# Mutational analysis of a minibinder against a putative head tail joining protein

The binder covered a largely helical surface of its target, a putative head tail joining protein, where exposed hydrophobic side chains were bordered by charged and polar ones. The binder itself was an 84-residue, three-helix miniprotein. All structures and outcomes here were computed, and only experiments could confirm them.

Target sequence: MIVSLEEIKEYLRLEADYKEDDNLLLSLLKAAEEDLENRTGKVFNETNKSELVSLYVKMYVAEQYEKRGATESNSEKVRFVLESIISQISICSRY

Starting binder: MSRKEIIEAMKEFIEIQKKLINASDDEEYIKKLKKNLEKQQKGAKEAEKNPDWPDDIVKVFKEFVKETEKQLKAAKARHAKRLQ

Folding the sequences together gives this model.
Amino acid sequence: MIVSLEEIKEYLRLEADYKEDDNLLLSLLKAAEEDLENRTGKVFNETNKSELVSLYVKMYVAEQYEKRGATESNSEKVRFVLESIISQISICSRY
Amino acid sequence: MSRKEIIEAMKEFIEIQKKLINASDDEEYIKKLKKNLEKQQKGAKEAEKNPDWPDDIVKVFKEFVKETEKQLKAAKARHAKRLQ
């Protein structure tokens, strides 16, 4: 697992005892990992993850979680950052 | 994500980039980093023109572009030293 449930709750500023969205957050974390693998062609885990990979997953989940039922007014800005992170991860040939 | 959250994430990205200065210096890495820089420069120029993009977000994107420029310059310098 690249980012733990506890880590993503801290990033989202959710209380540790707020458990109502745990299954949703776990599903979003899995989706972020799959998206990262599809875009980079690399499989990440605890032994080869980096700060960039962790930031990508956190941003991906934060955007998906916070835009539920909301307009996408900031989505282009987030997408630009995510694409920039992917580009950087992709040019690093060794993990 | 909110405007503040986007700025914080971009600043974190910039700090992570600074730690990667030793990532590589081969010709393939330099070529790919140049391509990334060009894409980032184009994106920042488009963001400056877009009224939906707040000035403080655009400023942080420009900081990101400057860090990538610095990484490219450093990678080229390391590459040149290896050829000596």

In the starting model, binder helix 1 lay along target L52, L55, M59, V81 and I85. Helix 2 covered target I91, while the following loop and helix 3 met target K77, F80 and S84. Each mutant was compared with the current lead, initially this design. Below, residues belong to the binder unless assigned to the target.

## Mutant 1

Y29M in helix 2 and D52W in the following loop were predicted to be deleterious. M29 still rested on target I91, but W52 made no lasting contact, and the backbone hydrogen bond from D52 to target K77 disappeared. That loss may have outweighed new packing elsewhere.

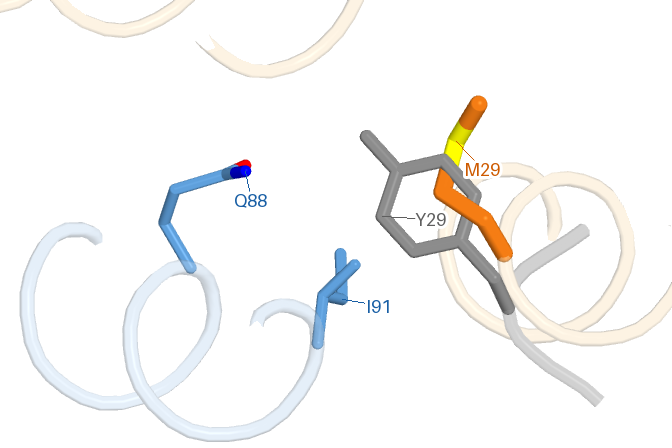
Y29M beside target Q88 and I91, with the old side chain in gray, the new in orange and target residues in blue. Each close-up shows one of several predicted models, with close polar atoms joined by dashes; the text counts only contacts that most of the models share.

## Mutant 2

F13L and I16K in helix 1, with the loop mutation W53F, came out behind in the prediction. K16 formed a salt bridge with target E51, and F53 kept the tryptophan's partners, but positions 13 and 16 both lost target L55. The new ion pair apparently did not compensate for thinner hydrophobic coverage.

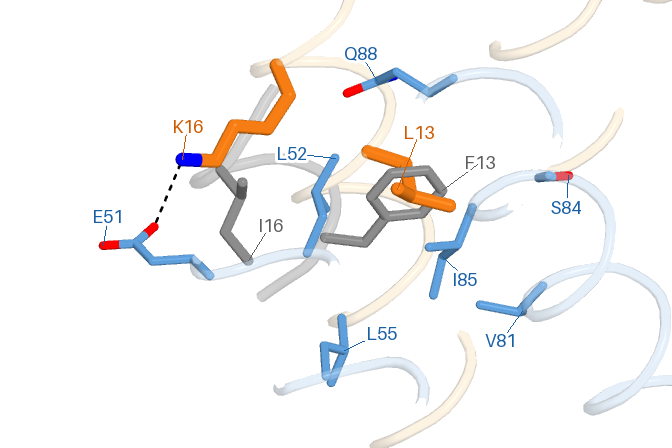
F13L and I16K with target E51, L52, L55 and I85.

## Mutant 3

E5Y, W53H, P54E and I57E gave a large predicted loss. The complex could not be modelled reliably, so the new contacts were unknown. W53 in the loop and I57 in helix 3 had both lain against target K77, and more polar replacements may have undone that packing.

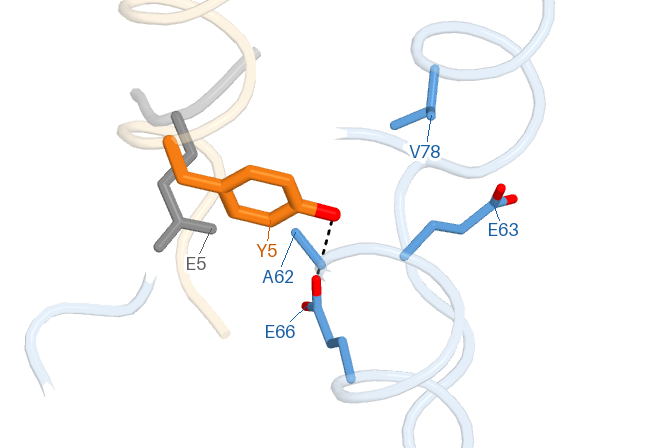
E5Y with target A62, E63, E66 and V78.

## Mutant 4

I6Y, E8N, Q40R and F64Y, spread over all three helices, were computed to be strongly unfavorable. Y6 traded target N74 for V81 and hydrogen-bonded to the target K77 backbone, while neutral N8 lost the salt bridge to target R13. R40 remained peripheral and Y64 retained target S84. The lost ion pair and added bulk at position 6 were plausible causes.

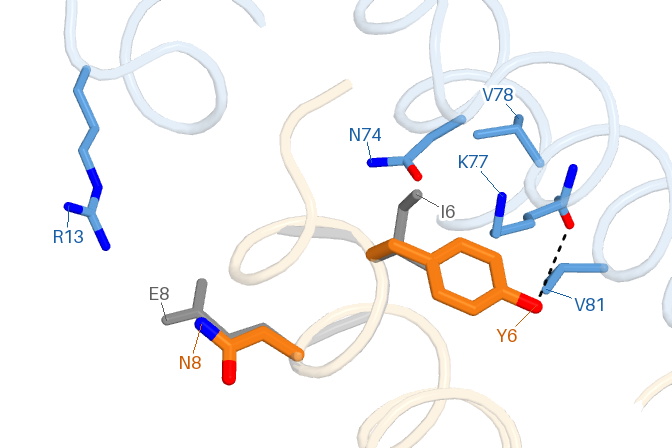
I6Y and E8N with target R13, N74, K77, V78 and V81.

## Mutant 5

With E12W, F13T and L20H in helix 1, the modelled interface deteriorated. F13 had spanned target L52, L55, S84 and I85, whereas the small, polar threonine only grazed this patch. H20 lost target L52, and W12 merely preserved the contact with target L55. Reduced hydrophobic burial probably contributed.

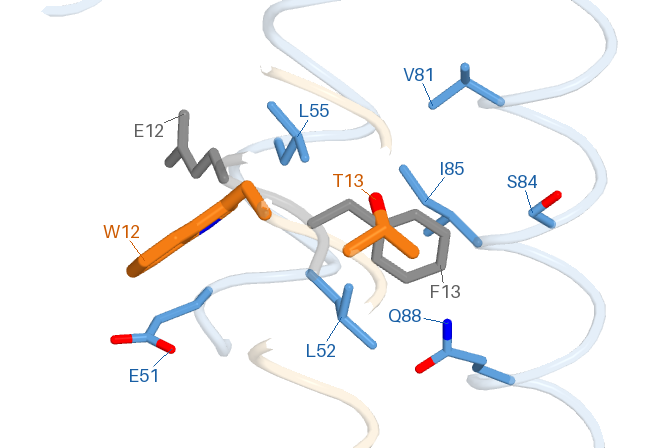
F13T and E12W with target L52, L55, S84 and I85.

## Mutant 6

I6F, I16A and Y29F produced a predicted loss. Like tyrosine before it, F6 reached target V81 and left target N74. The shorter A16 lost target L55, while F29 stayed on target I91. M1 also released target A62 and E63, suggesting that the start of helix 1 sat less well.

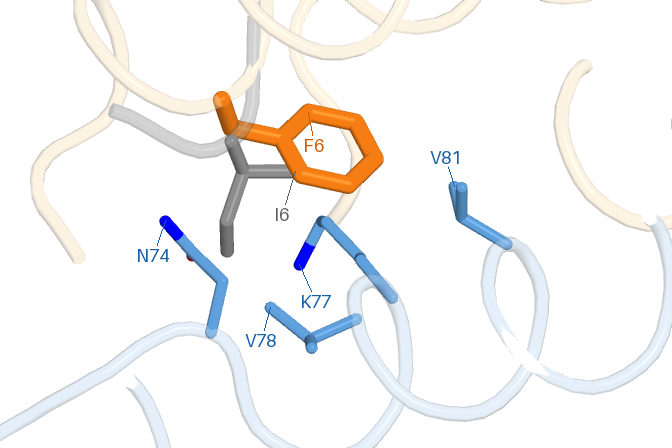
I6F with target N74, K77, V78 and V81.

## Mutant 7

E5K in helix 1 and F61V in helix 3 were predicted to be beneficial, and this mutant became the current lead. E5 had placed a negative charge beside target E66. K5 instead lay against that glutamate and hydrogen-bonded to the target Y11 backbone, although it approached the positive target R13. V61 kept target F80 but lost V81. Relief of repulsion between the acids was a likely contributor, though neither mutation was tested alone.

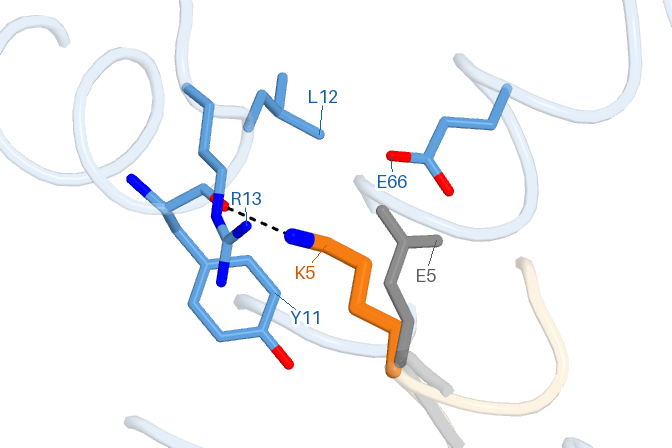
E5K with target Y11, L12, R13 and E66.

## Mutant 8

A23L, N36F and K76Q were predicted to be neutral and were not retained. In helix 2, F36 exchanged a hydrogen bond to the target S87 backbone for packing across target S84, S87, Q88 and I91. L33 lost target I91, perhaps offsetting the wider coverage. L23 only brushed target C92, and position 76 stayed off the interface.

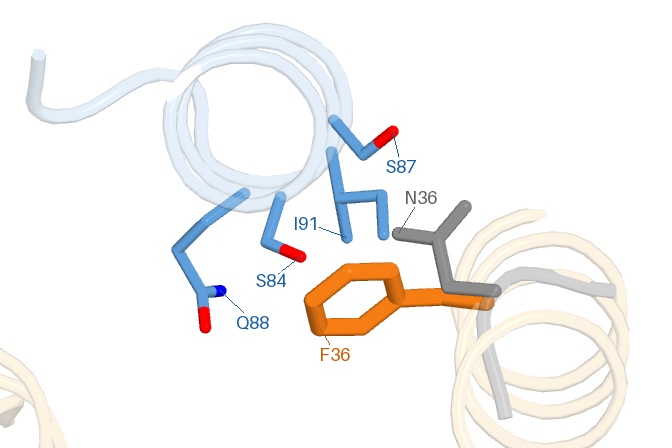
N36F with target S84, S87, Q88 and I91.

## Mutant 9

Q17N, N36H, N50V and W53Q came out far behind in the prediction. Positions 17 and 50 had been marginal contacts, and H36 lay against target S84, S87 and I91. The clearest damage was in the loop: W53 had covered target E76, K77 and F80, but Q53 scarcely reached the lysine, and D52 lost its backbone hydrogen bond to it.

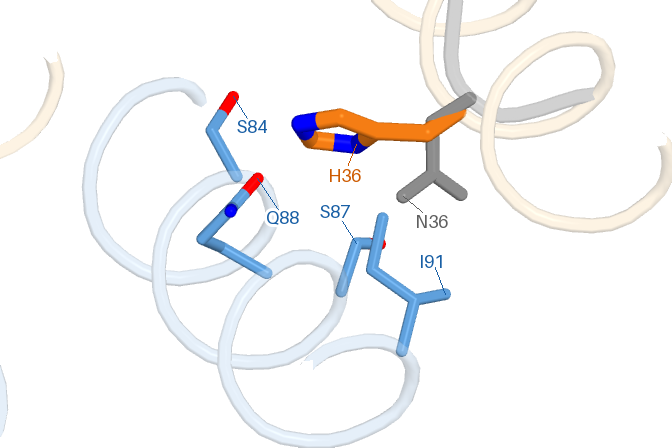
N36H with target S84, S87, Q88 and I91.

## Mutant 10

A23L, N36F, V60T and V65A yielded a predicted gain and were carried forward. F36 again covered target S84, S87, Q88 and I91. This time loop residue L23 settled against target C92, and D26 and Y29 engaged target Y95. Neither T60 nor A65 in helix 3 made steady target contact, so the advantage over mutant 8, which also carried K76Q, may have arisen indirectly through the arrangement of the binder's helices.

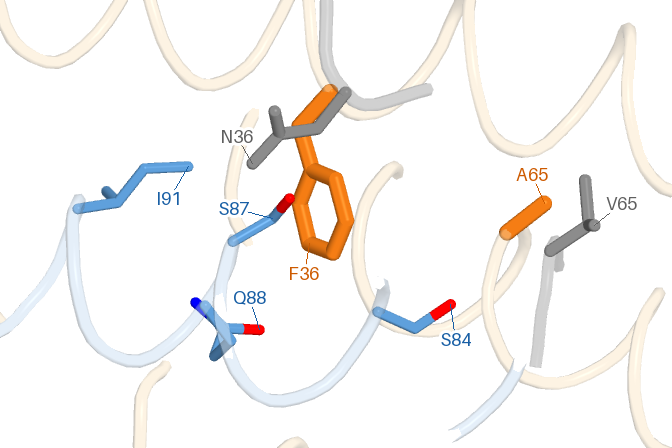
N36F and V65A with target S84, S87, Q88 and I91.

## Mutant 11

F13L and the reversion F36N were computed to be unfavorable. L13 retained only target I85, and N36 only target S87. Both phenylalanines had contacted target S84 and Q88, suggesting that their rings jointly covered a stretch of helix that the smaller residues could not.

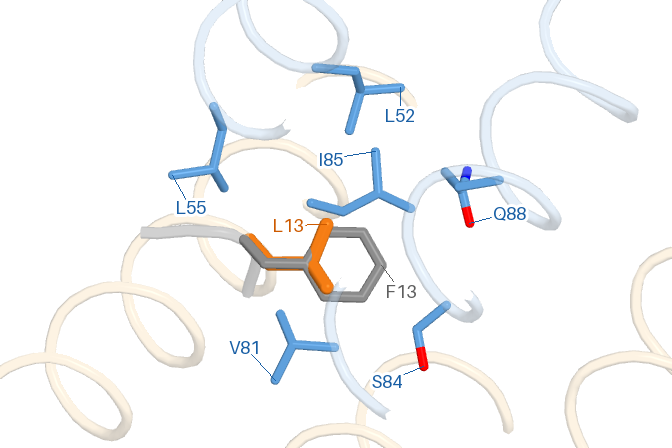
F13L with target L52, S84, I85 and Q88.

## Mutant 12

The modelled interface deteriorated sharply with I16K, F36Q, V61F and A65T. Q36 made only glancing contacts where the ring had packed broadly. K16 paired with target E51, but K19 lost its own salt bridge to that residue, and those of K5 and E8 also disappeared. The partners of positions 61 and 65 were unchanged, pointing toward positions 16 and 36 as likelier causes.

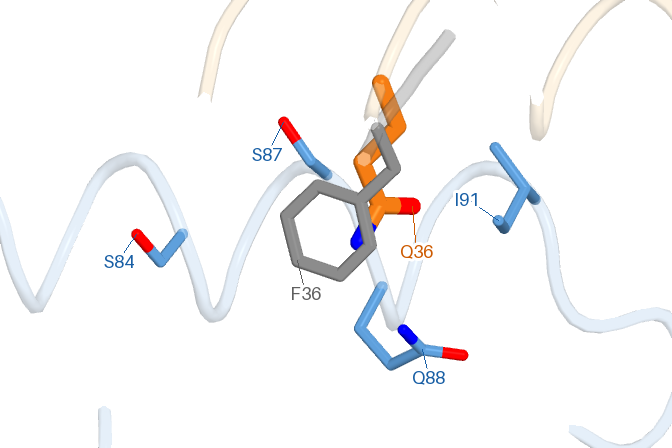
F36Q with target S84, S87, Q88 and I91.

## Mutant 13

E28Y in helix 2 and W53N in the loop were predicted to be strongly deleterious. Y28 gave up a salt bridge to target R94, and neighboring residues lost target Y95. N53 hydrogen-bonded to target K77 but lacked the indole's packing across target E76, K77 and F80. Either change could have driven the result.

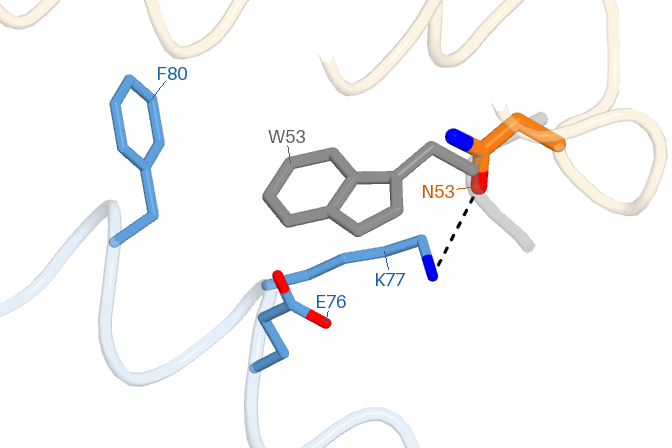
W53N with target E76, K77 and F80.

## Mutant 14

S24D and F64D came out about level in the prediction, leaving the current lead unchanged. Loop residue D24 lost target Y95, and D64 in helix 3 gave up packing against target F80, V81 and S84. A new salt bridge between D52 and target K77 may have compensated, or F64 may have contributed less than its contacts implied.

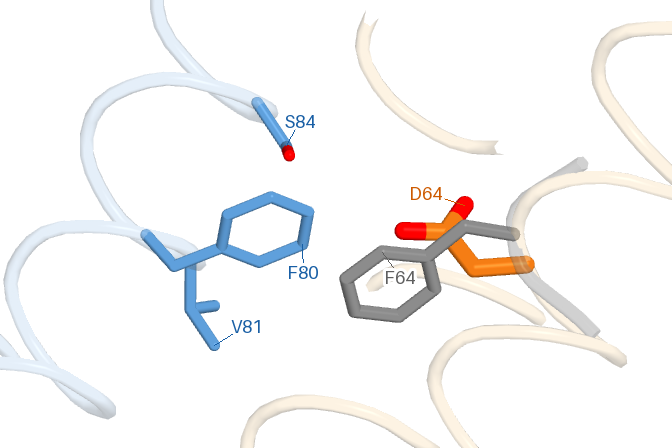
F64D with target F80, V81 and S84.

## Mutant 15

A large predicted loss followed F13L, W53F, P54D and F64M. L13 lost target L52 and S84, F53 kept only target K77, and D54 lost contact with that lysine. M64 made little contact. Because removing F64 had been tolerated in mutant 14, the changes at position 13 and in the loop were the more probable causes.

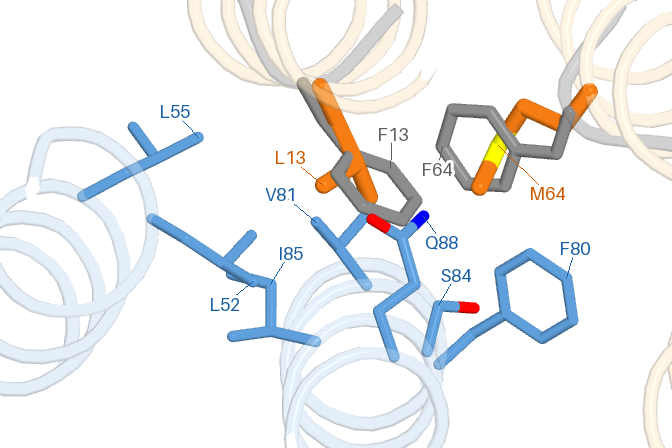
F13L and F64M with target L52, F80, S84, I85 and Q88.

## Mutant 16

S24G, N50D and F64M were computed to be favorable and entered the current lead. The contacts did not explain this: G24 largely withdrew from target Y95, D50 brought a like charge near target E76, and M64 only skimmed target F80 and S84. An effect on the binder's loop geometry or internal packing was possible.

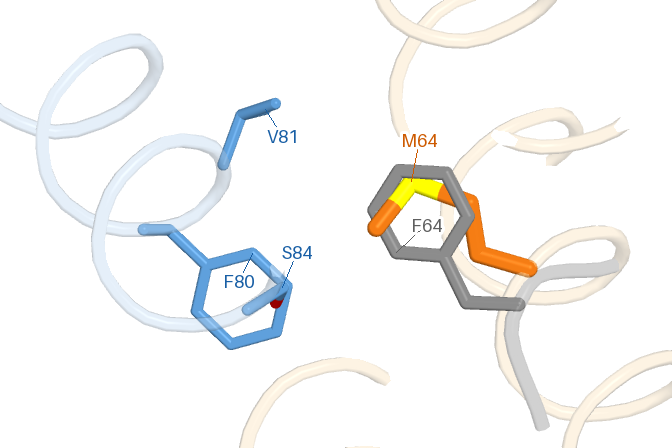
F64M with target F80, V81 and S84.

## Mutant 17

Q17K, K32G and F36Y fell far behind in the prediction. No reliable binding arrangement emerged. Previously, Q17 had hydrogen-bonded to target Q88, and K32 and F36 had both rested on target I91. Glycine may have destabilized helix 2, while the new charge or hydroxyl may have fitted poorly near target Q88.

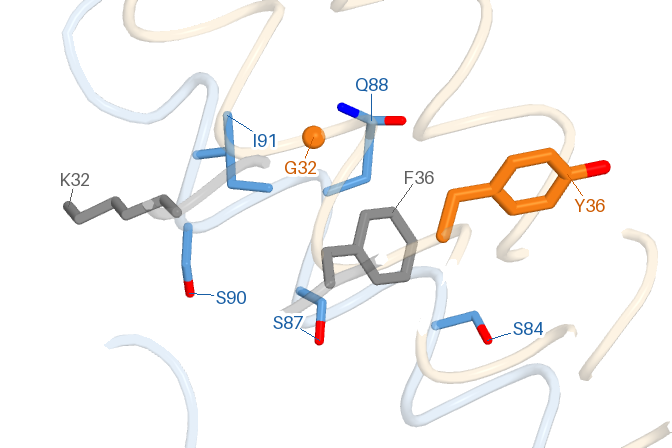
F36Y and K32G, laid onto the earlier design's pose, with target S84, S87, Q88, S90 and I91.

## The final design

Mutant 16 was the best design overall and came out far ahead of the start in the prediction, with a confidently modelled interface. It carried E5K, A23L, S24G, N36F, N50D, V60T, F61V, F64M and V65A.

Final binder: MSRKKIIEAMKEFIEIQKKLINLGDDEEYIKKLKKFLEKQQKGAKEAEKDPDWPDDIVKTVKEMAKETEKQLKAAKARHAKRLQ

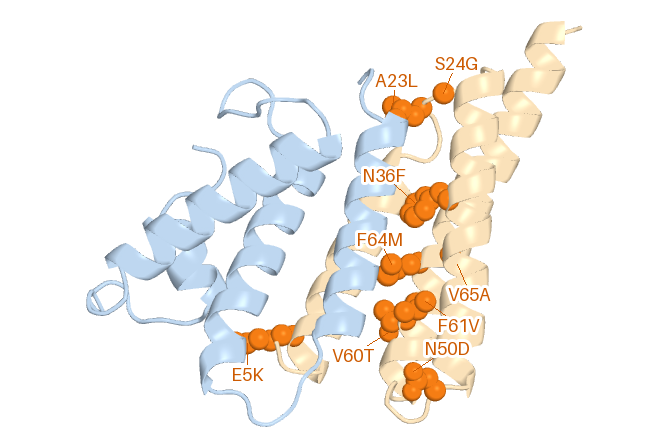
The final complex, with the target in pale blue, the binder in pale orange and side chains that differ from the start as orange spheres.

## What the target wants from a binder

The predictions favored large aromatic side chains at three positions: F13 against target L52, S84, I85 and Q88; F36 across target S84, S87, Q88 and I91; and W53 over target E76, K77 and F80. Every mutant that replaced one of them fell behind, although each carried other mutations, and introducing F36 was not always enough for a gain. Aliphatic residues completed the coverage, with I6 on target V78, I16 on target L52, L20 and L23 on target C92, and I57 on target K77. Positions 61 and 64 did not require rings.

At the rim, the predictions generally favored complementary charge, pairing K5 with target E66, E8 with target R13 and K19 with target E51, although D50 was tolerated near target E76. They disfavored combinations that placed smaller or more polar residues at the three aromatic positions, a ring at position 6, or lysine or alanine at position 16. New hydrogen bonds or salt bridges did not rescue mutants that gave up packing at positions 13, 36 or 53.